Designing a minibinder for a BON domain-containing protein

The starting design is an 84-residue helical minibinder that rests its third and fourth helices against a BON domain-containing protein from Nitrolancea hollandica Lb.

Target sequence: MPYYWTPYPYPHYYWAPFGPSYVPVTRSDAGIGTDVVNALRNDTWIDSNSINVSVDNGVVTLTGTVPNLFQKRQAGDDAWDVPGVMDVNNNLVITGS

Starting binder: SMERVREVLESIAERLRKPRPSPEEVLELKREILEIKESLSKKVLYFFNRAIEAIEEDDPNRKYYADRFKSHVADFLNEYLANQ

A model of the two together, with the target as the first chain:
Amino acid sequence: MPYYWTPYPYPHYYWAPFGPSYVPVTRSDAGIGTDVVNALRNDTWIDSNSINVSVDNGVVTLTGTVPNLFQKRQAGDDAWDVPGVMDVNNNLVITGS
Amino acid sequence: SMERVREVLESIAERLRKPRPSPEEVLELKREILEIKESLSKKVLYFFNRAIEAIEEDDPNRKYYADRFKSHVADFLNEYLANQ
């Protein structure tokens, strides 16, 4: 569906019009973590069974093993694509075969 | 300024989408991103590096990574404007 940009500033922060107790909702680490786990699980190009995800203040850390560099990079891409992710520490170890 | 950052990022995004940027153009792109690096999110920088890696490794999916960078540039710039 088309998204209309107008000459008016688009509402861009937590301020909804005139809700006196409106406060912006930032993405929780738990929400980010769930989305990263789901992104990895849904990626048919990787085997995510040996990948562990932790999130701290929007920083995602990937640990565990993958069989090759392609899957290590793909996992990093999946984590980076998640909204709210501020940084990714891709510590996956390549086991080879 | 952010107007300058926008112009540089949009230029870089289009030049990365060429079928095969020359090695000289790749060096120029790297230099230009460094000039504005402190204004960029780590996510934008990550996907710039992925796009460059794909070019340097002759990855058959390099256009995909160039397109991903452009998408994240658009998101980054829209987030900035939304916070004005």

From helix 3, the binder's Lys42, Lys43, Tyr46 and Phe47 gather around the target's Trp80, while Arg50, Glu53 and Glu57 lie by the target's Arg73 or Asp77. From helix 4, Arg68 and His72 meet the target's Asp81. All structures and binding effects described here are computed, however plausible they look, and none is measured.

Each step makes replacements in the binder and is compared with the baseline, the best design up to that point.

1. What do F47I, E57R and Y65W do together? Predicted affinity is far lower, with no reliable pose. In the baseline, Phe47 lies against the target's Trp80, Glu57 pairs with Arg73, and Tyr65 grazes Gln74 and Asp77. Lost aromatic packing or new charge repulsion could contribute, but the effects cannot be separated.

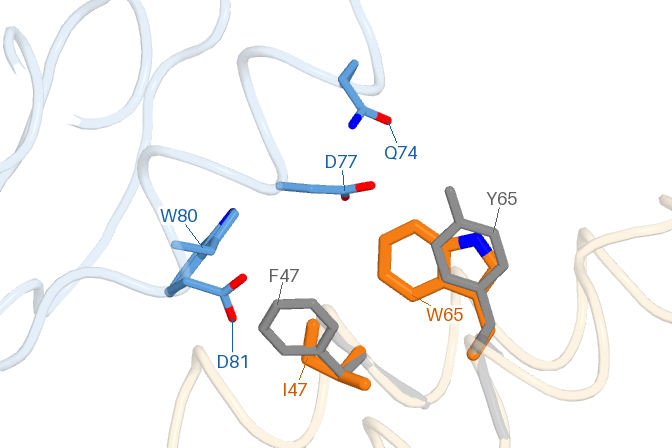
Y65W and F47I near the target's Gln74, Asp77, Trp80 and Asp81, with old side chains gray, new ones orange and target residues blue. In every panel, a dashed line is a polar contact in that particular model; some don't hold up in repeat predictions, and the text doesn't count them.

2. How does Y46D fare on helix 3? It is expected to hurt badly, and the model cannot place the binder with confidence. Tyr46 hydrogen-bonds to the target's Asp77 and packs against it and Trp80. Aspartate removes the ring and probably repels Asp77.

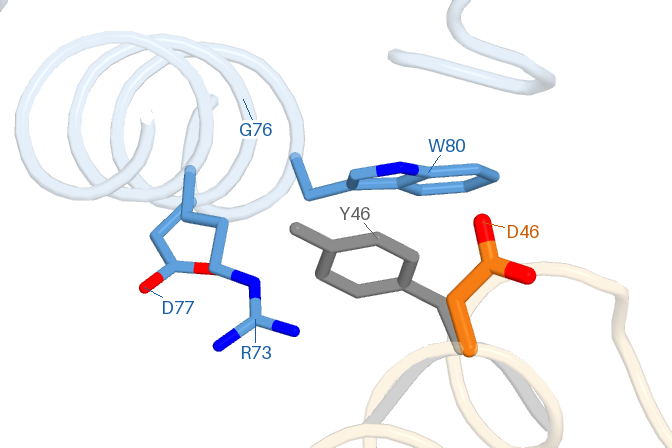
Y46D beside the target's Arg73, Asp77 and Trp80.

3. What about tryptophan there, Y46W? It comes out behind in the prediction. Trp46 keeps a hydrogen bond to the target's Asp77 and still touches Trp80, but loses tyrosine's packing on Asp77 and its bond to that residue's backbone. The binder moves, bringing its Arg50 against Asp77, apparently without making up the loss.

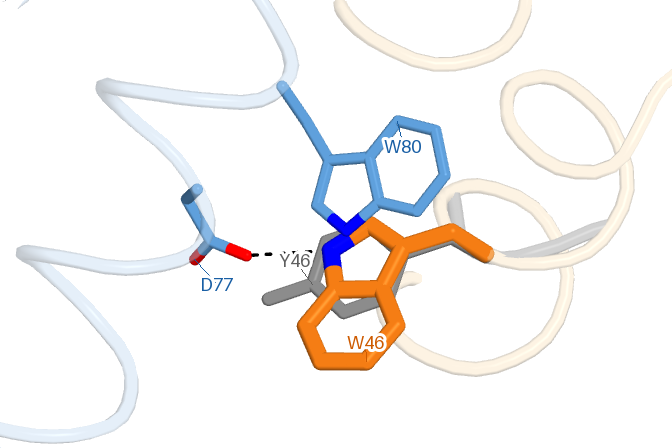
Y46W with the target's Asp77 and Trp80.

4. What follows from combining F47L, R50A and A82G? The set is computed to be strongly unfavorable, leaving the pose uncertain. It removes Phe47's ring from the target's Trp80, Arg50's salt bridge to Asp77, and the Ala82 methyl group that touches His12. No single loss can be blamed.

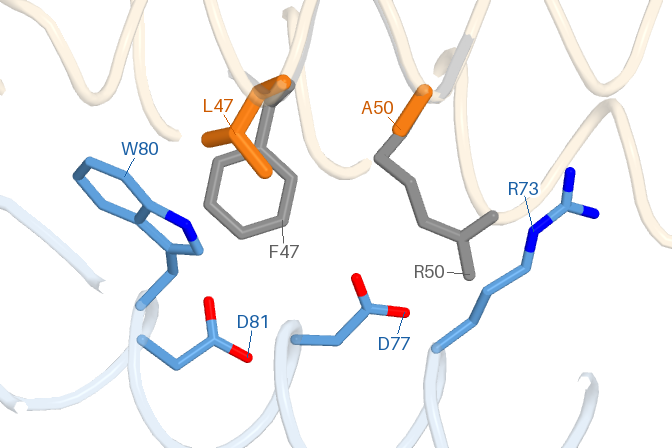
R50A and F47L near the target's Arg73, Asp77, Trp80 and Asp81.

5. What effect does N61A have on helix 4? The variant is predicted to bind more tightly and becomes the baseline. Neither asparagine nor alanine touches the target consistently, so contacts do not explain the gain. The pose changes, and alanine's preference for helices may play a part.

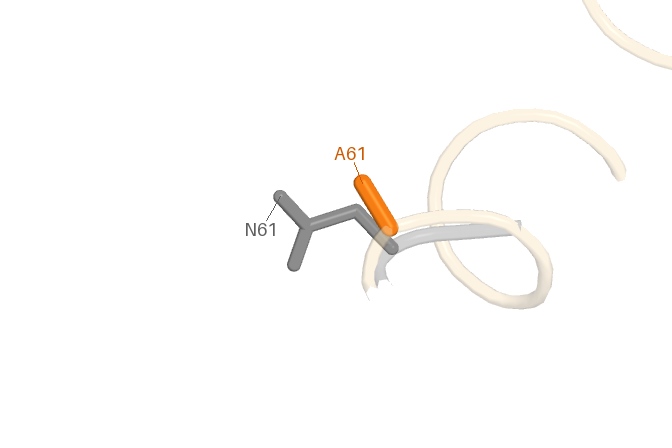
N61A, with no target residue near enough to show.

6. How does R50V compare? Predicted affinity is much lower, and no dependable pose emerges. Arg50 forms a salt bridge with the target's Asp77 and packs against Arg73 despite their like charges. Valine is short and uncharged, so it probably supplies neither contact.

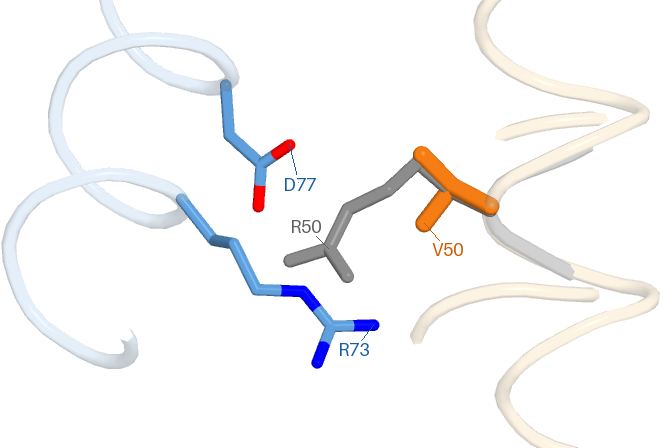
R50V with the target's Arg73 and Asp77.

7. What happens with E57N on helix 3? It comes out ahead in the prediction and joins N61A in the baseline. Glu57's salt bridge to the target's Arg73 disappears, and asparagine finds no lasting partner. However, the binder resettles with Phe47 against the target's Asp81 and Tyr65 against Asp77, which may be worth more than the lost bridge.

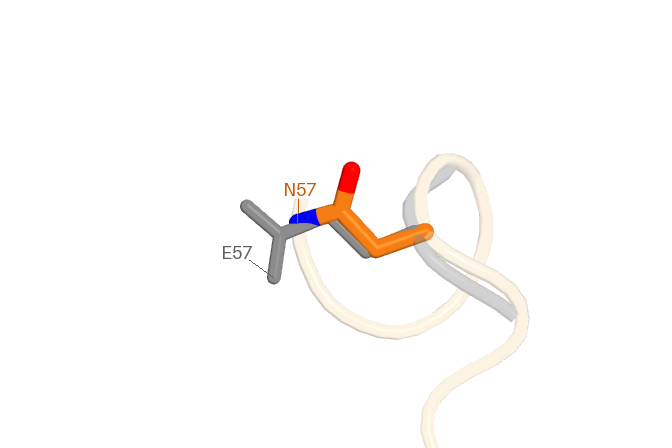
E57N, with no target residue close enough to draw.

8. Does S71K on helix 4 make a difference? Predicted affinity is essentially unchanged, so the baseline stays. The pose shifts, but neither serine nor lysine holds a contact with the target, suggesting that the added charge has little to act on.

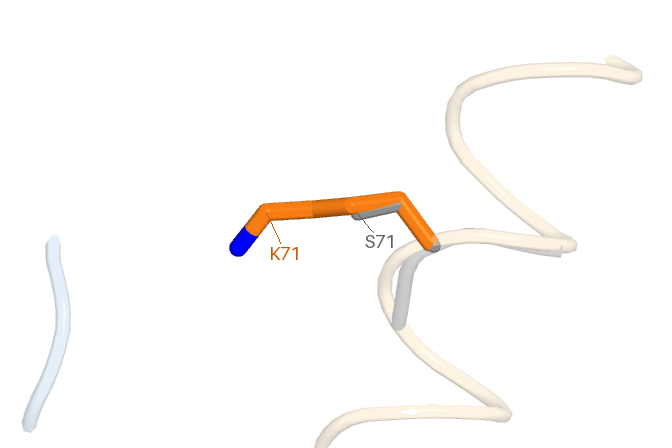
S71K, with no target residue nearby to display.

9. What does K43M do on helix 3? It is expected to hurt greatly, and the binder's placement becomes unreliable. Lys43 hydrogen-bonds to the backbone of the target's Trp80 and Val82 and packs against Trp80 and Val85. Methionine offers a similar length but lacks the amino group, which likely anchors this spot at the end of the target's helix.

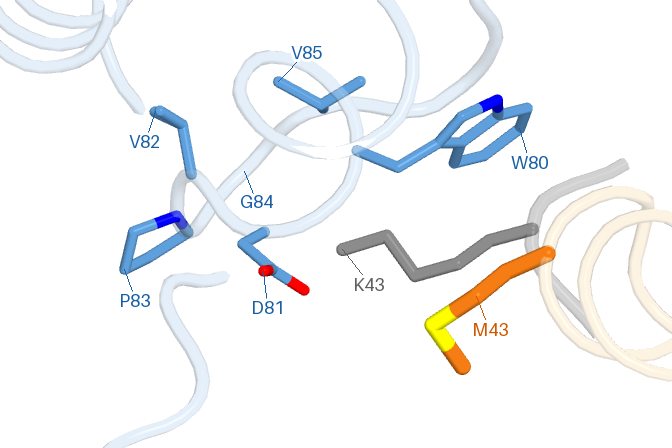
K43M near the target's Trp80, Val82 and Val85.

10. And isoleucine at position 71, S71I? It comes out about level in the prediction and is not kept. Where serine has no steady partner, isoleucine reaches the target's Trp15 in an altered pose. An extra hydrophobic contact evidently need not improve a design.

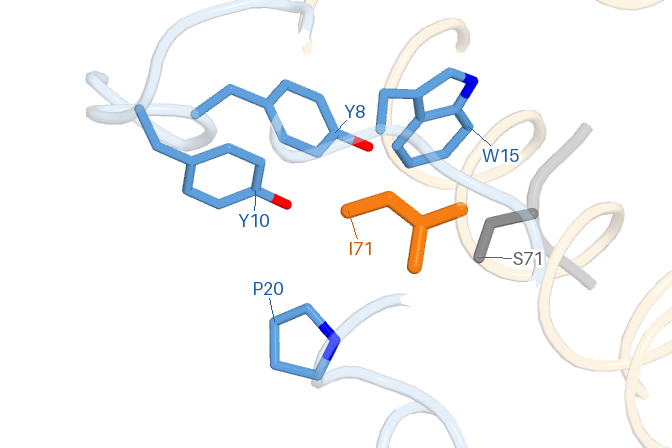
S71I with the target's Tyr8, Tyr10, Trp15 and Pro20.

11. How does K42M turn out? The variant is predicted to bind more weakly. Methionine preserves the packing on the target's Trp80, but lysine's salt bridge and packing with Asp87 are gone, and the binder shifts. The positive charge seems to matter here.

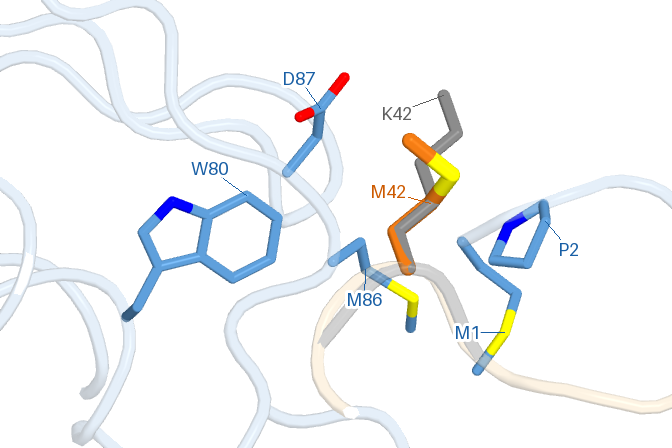
K42M near the target's Trp80, Met86 and Asp87.

12. What comes of K43R? It is computed to be very unfavorable. Arginine retains the bonds to the backbone of the target's Trp80 and Val82 but loses Val85. As the binder moves, its Tyr46 gains a bond to Asp77's backbone, while Phe47 stops packing on Asp81 and Tyr65 on Asp77. The larger head group may disturb the surrounding fit.

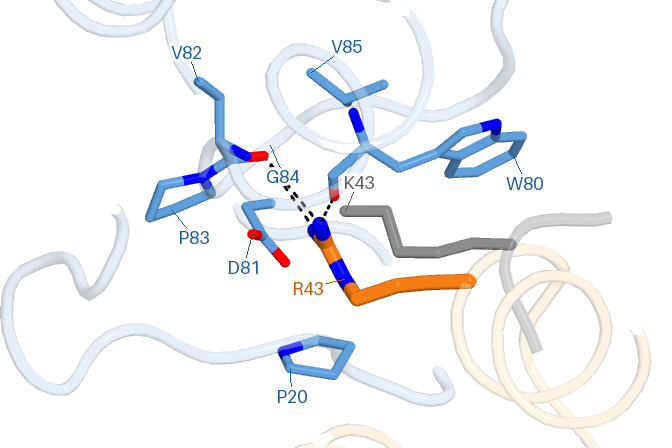
K43R beside the target's Trp80, Val82 and Val85.

13. What does Y65V do on helix 4? Predicted affinity is far lower. In the current baseline, Tyr65 both hydrogen-bonds to and packs against the target's Asp77. Valine makes no stable contact and the pose changes, presumably because it lacks tyrosine's reach and hydroxyl group.

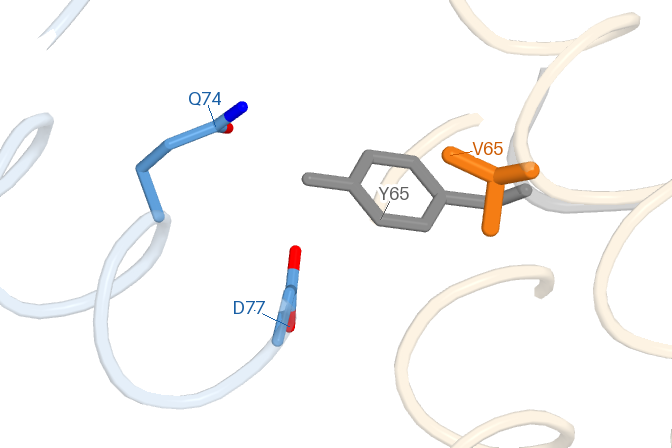
Y65V with the target's Gln74 and Asp77.

14. How do E53S, D67E and D75K fare as a set? They come out far behind in the prediction. Position 53 loses its salt bridge to the target's Arg73, position 67 its faint contact with Tyr13, and Lys75 only brushes Tyr22. In the shifted pose, the binder's His72 also stops packing on Asp81. The lost bridge is a plausible cause, but is not tested alone.

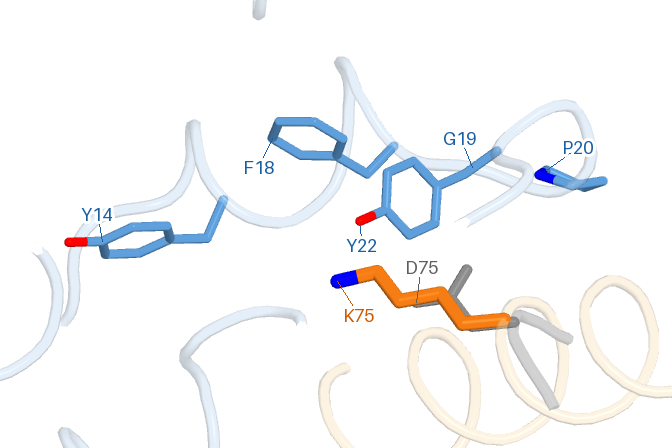
D75K near the target's Tyr14, Phe18, Pro20 and Tyr22.

15. What about K43E, E53L and H72D together? The variant is predicted to bind much more weakly, without a trustworthy pose. The replacements remove the groups that bond to the target's Trp80 and Val82 backbone, Arg73 and Asp81, respectively. The new acids probably clash with this electron-rich patch, though each replacement's share is unknown.

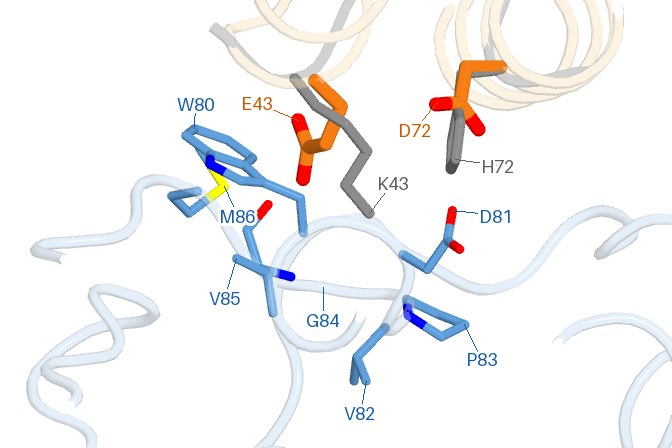
K43E and H72D near the target's Trp80, Asp81, Val82 and Val85.

16. What does F47I do by itself? It is expected to hurt severely. Phe47 packs against the target's Trp80 and Asp81, whereas isoleucine holds neither and the binder shifts. A broad ring appears to suit this surface better than a branched chain, which may partly account for step 1.

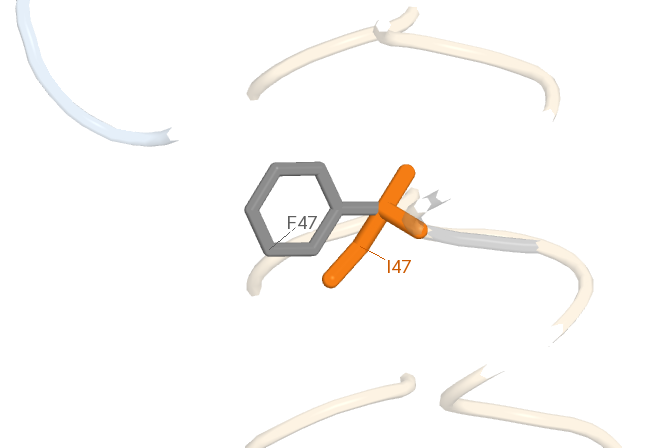
F47I, with no target residue within drawing range.

17. How does Y46W fare on the current baseline? This time it is computed to be strongly unfavorable. Tryptophan again keeps a hydrogen bond to the target's Asp77 and contact with Trp80 but loses packing on Asp77. The binder's Tyr64 reaches Trp5, while its Arg50 stops packing on Arg73 and its Tyr65 on Asp77. The bulkier ring seems to displace its neighbors.

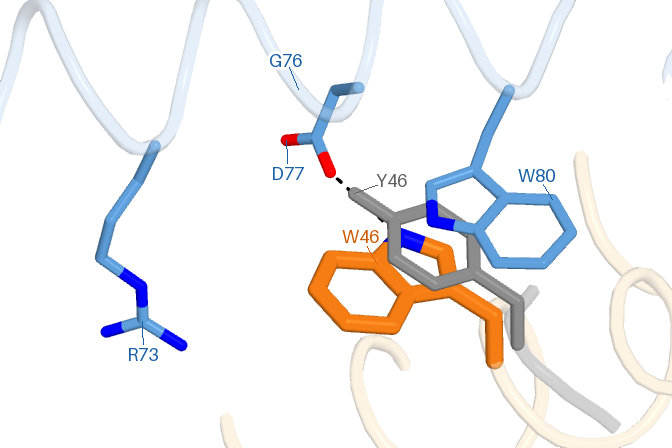
Y46W beside the target's Arg73, Asp77 and Trp80.

18. What do K63F, E79D and N83S bring on helix 4? Predicted affinity is higher, and all three are carried forward. Positions 63 and 83 have no regular target contact before or after. As the pose adjusts, position 79 trades packing on the target's Val25 for a hydrogen bond and packing with Tyr22. That may help, but the credit belongs to the group.

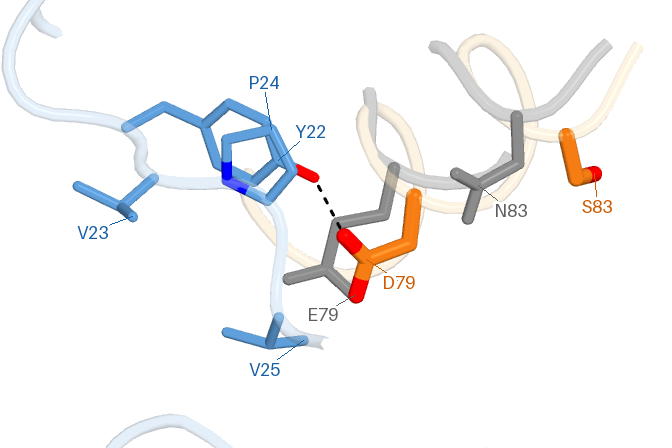
E79D and N83S near the target's Tyr22, Pro24 and Val25.

The best design overall carries N61A, E57N, K63F, E79D and N83S. It has a confidently modelled interface and comes out far ahead of the start in the prediction.

Final binder: SMERVREVLESIAERLRKPRPSPEEVLELKREILEIKESLSKKVLYFFNRAIEAIENDDPARFYYADRFKSHVADFLNDYLASQ

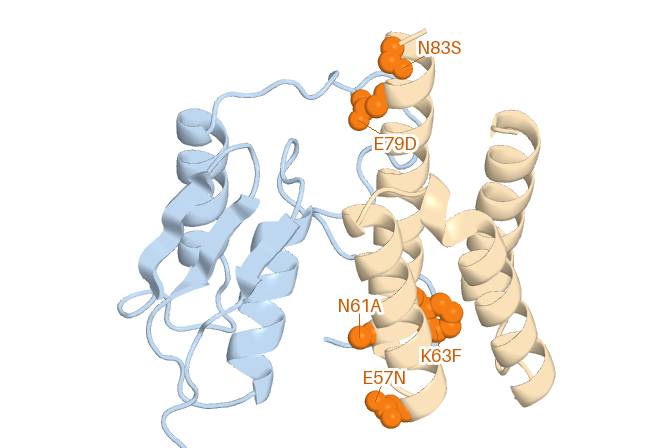
The final complex, with the target pale blue, the binder pale orange and side chains that differ from the start as orange spheres.

What does this target want from a binder? The predictions favor a close fit around its Asp77, Trp80 and Asp81. On the binder, that means lysine at 42 for the target's Asp87, lysine at 43 for the exposed backbone, phenylalanine at 47 against Trp80, and tyrosines at 46 and 65 with arginine at 50 around Asp77. Glu53 pairs with the target's Arg73, and Arg68 and His72 with Asp81, though none of these is tested alone.

The predictions disfavor removing those positive charges, trading the rings for small side chains, or putting an acid at 46. Even similar but larger residues, arginine at 43 and tryptophan at 46, fare poorly. The modelled gains come from the margins, with alanine at 61, asparagine at 57 and the set that brings Asp79 to the target's Tyr22, while position 71 tolerates change without apparent benefit.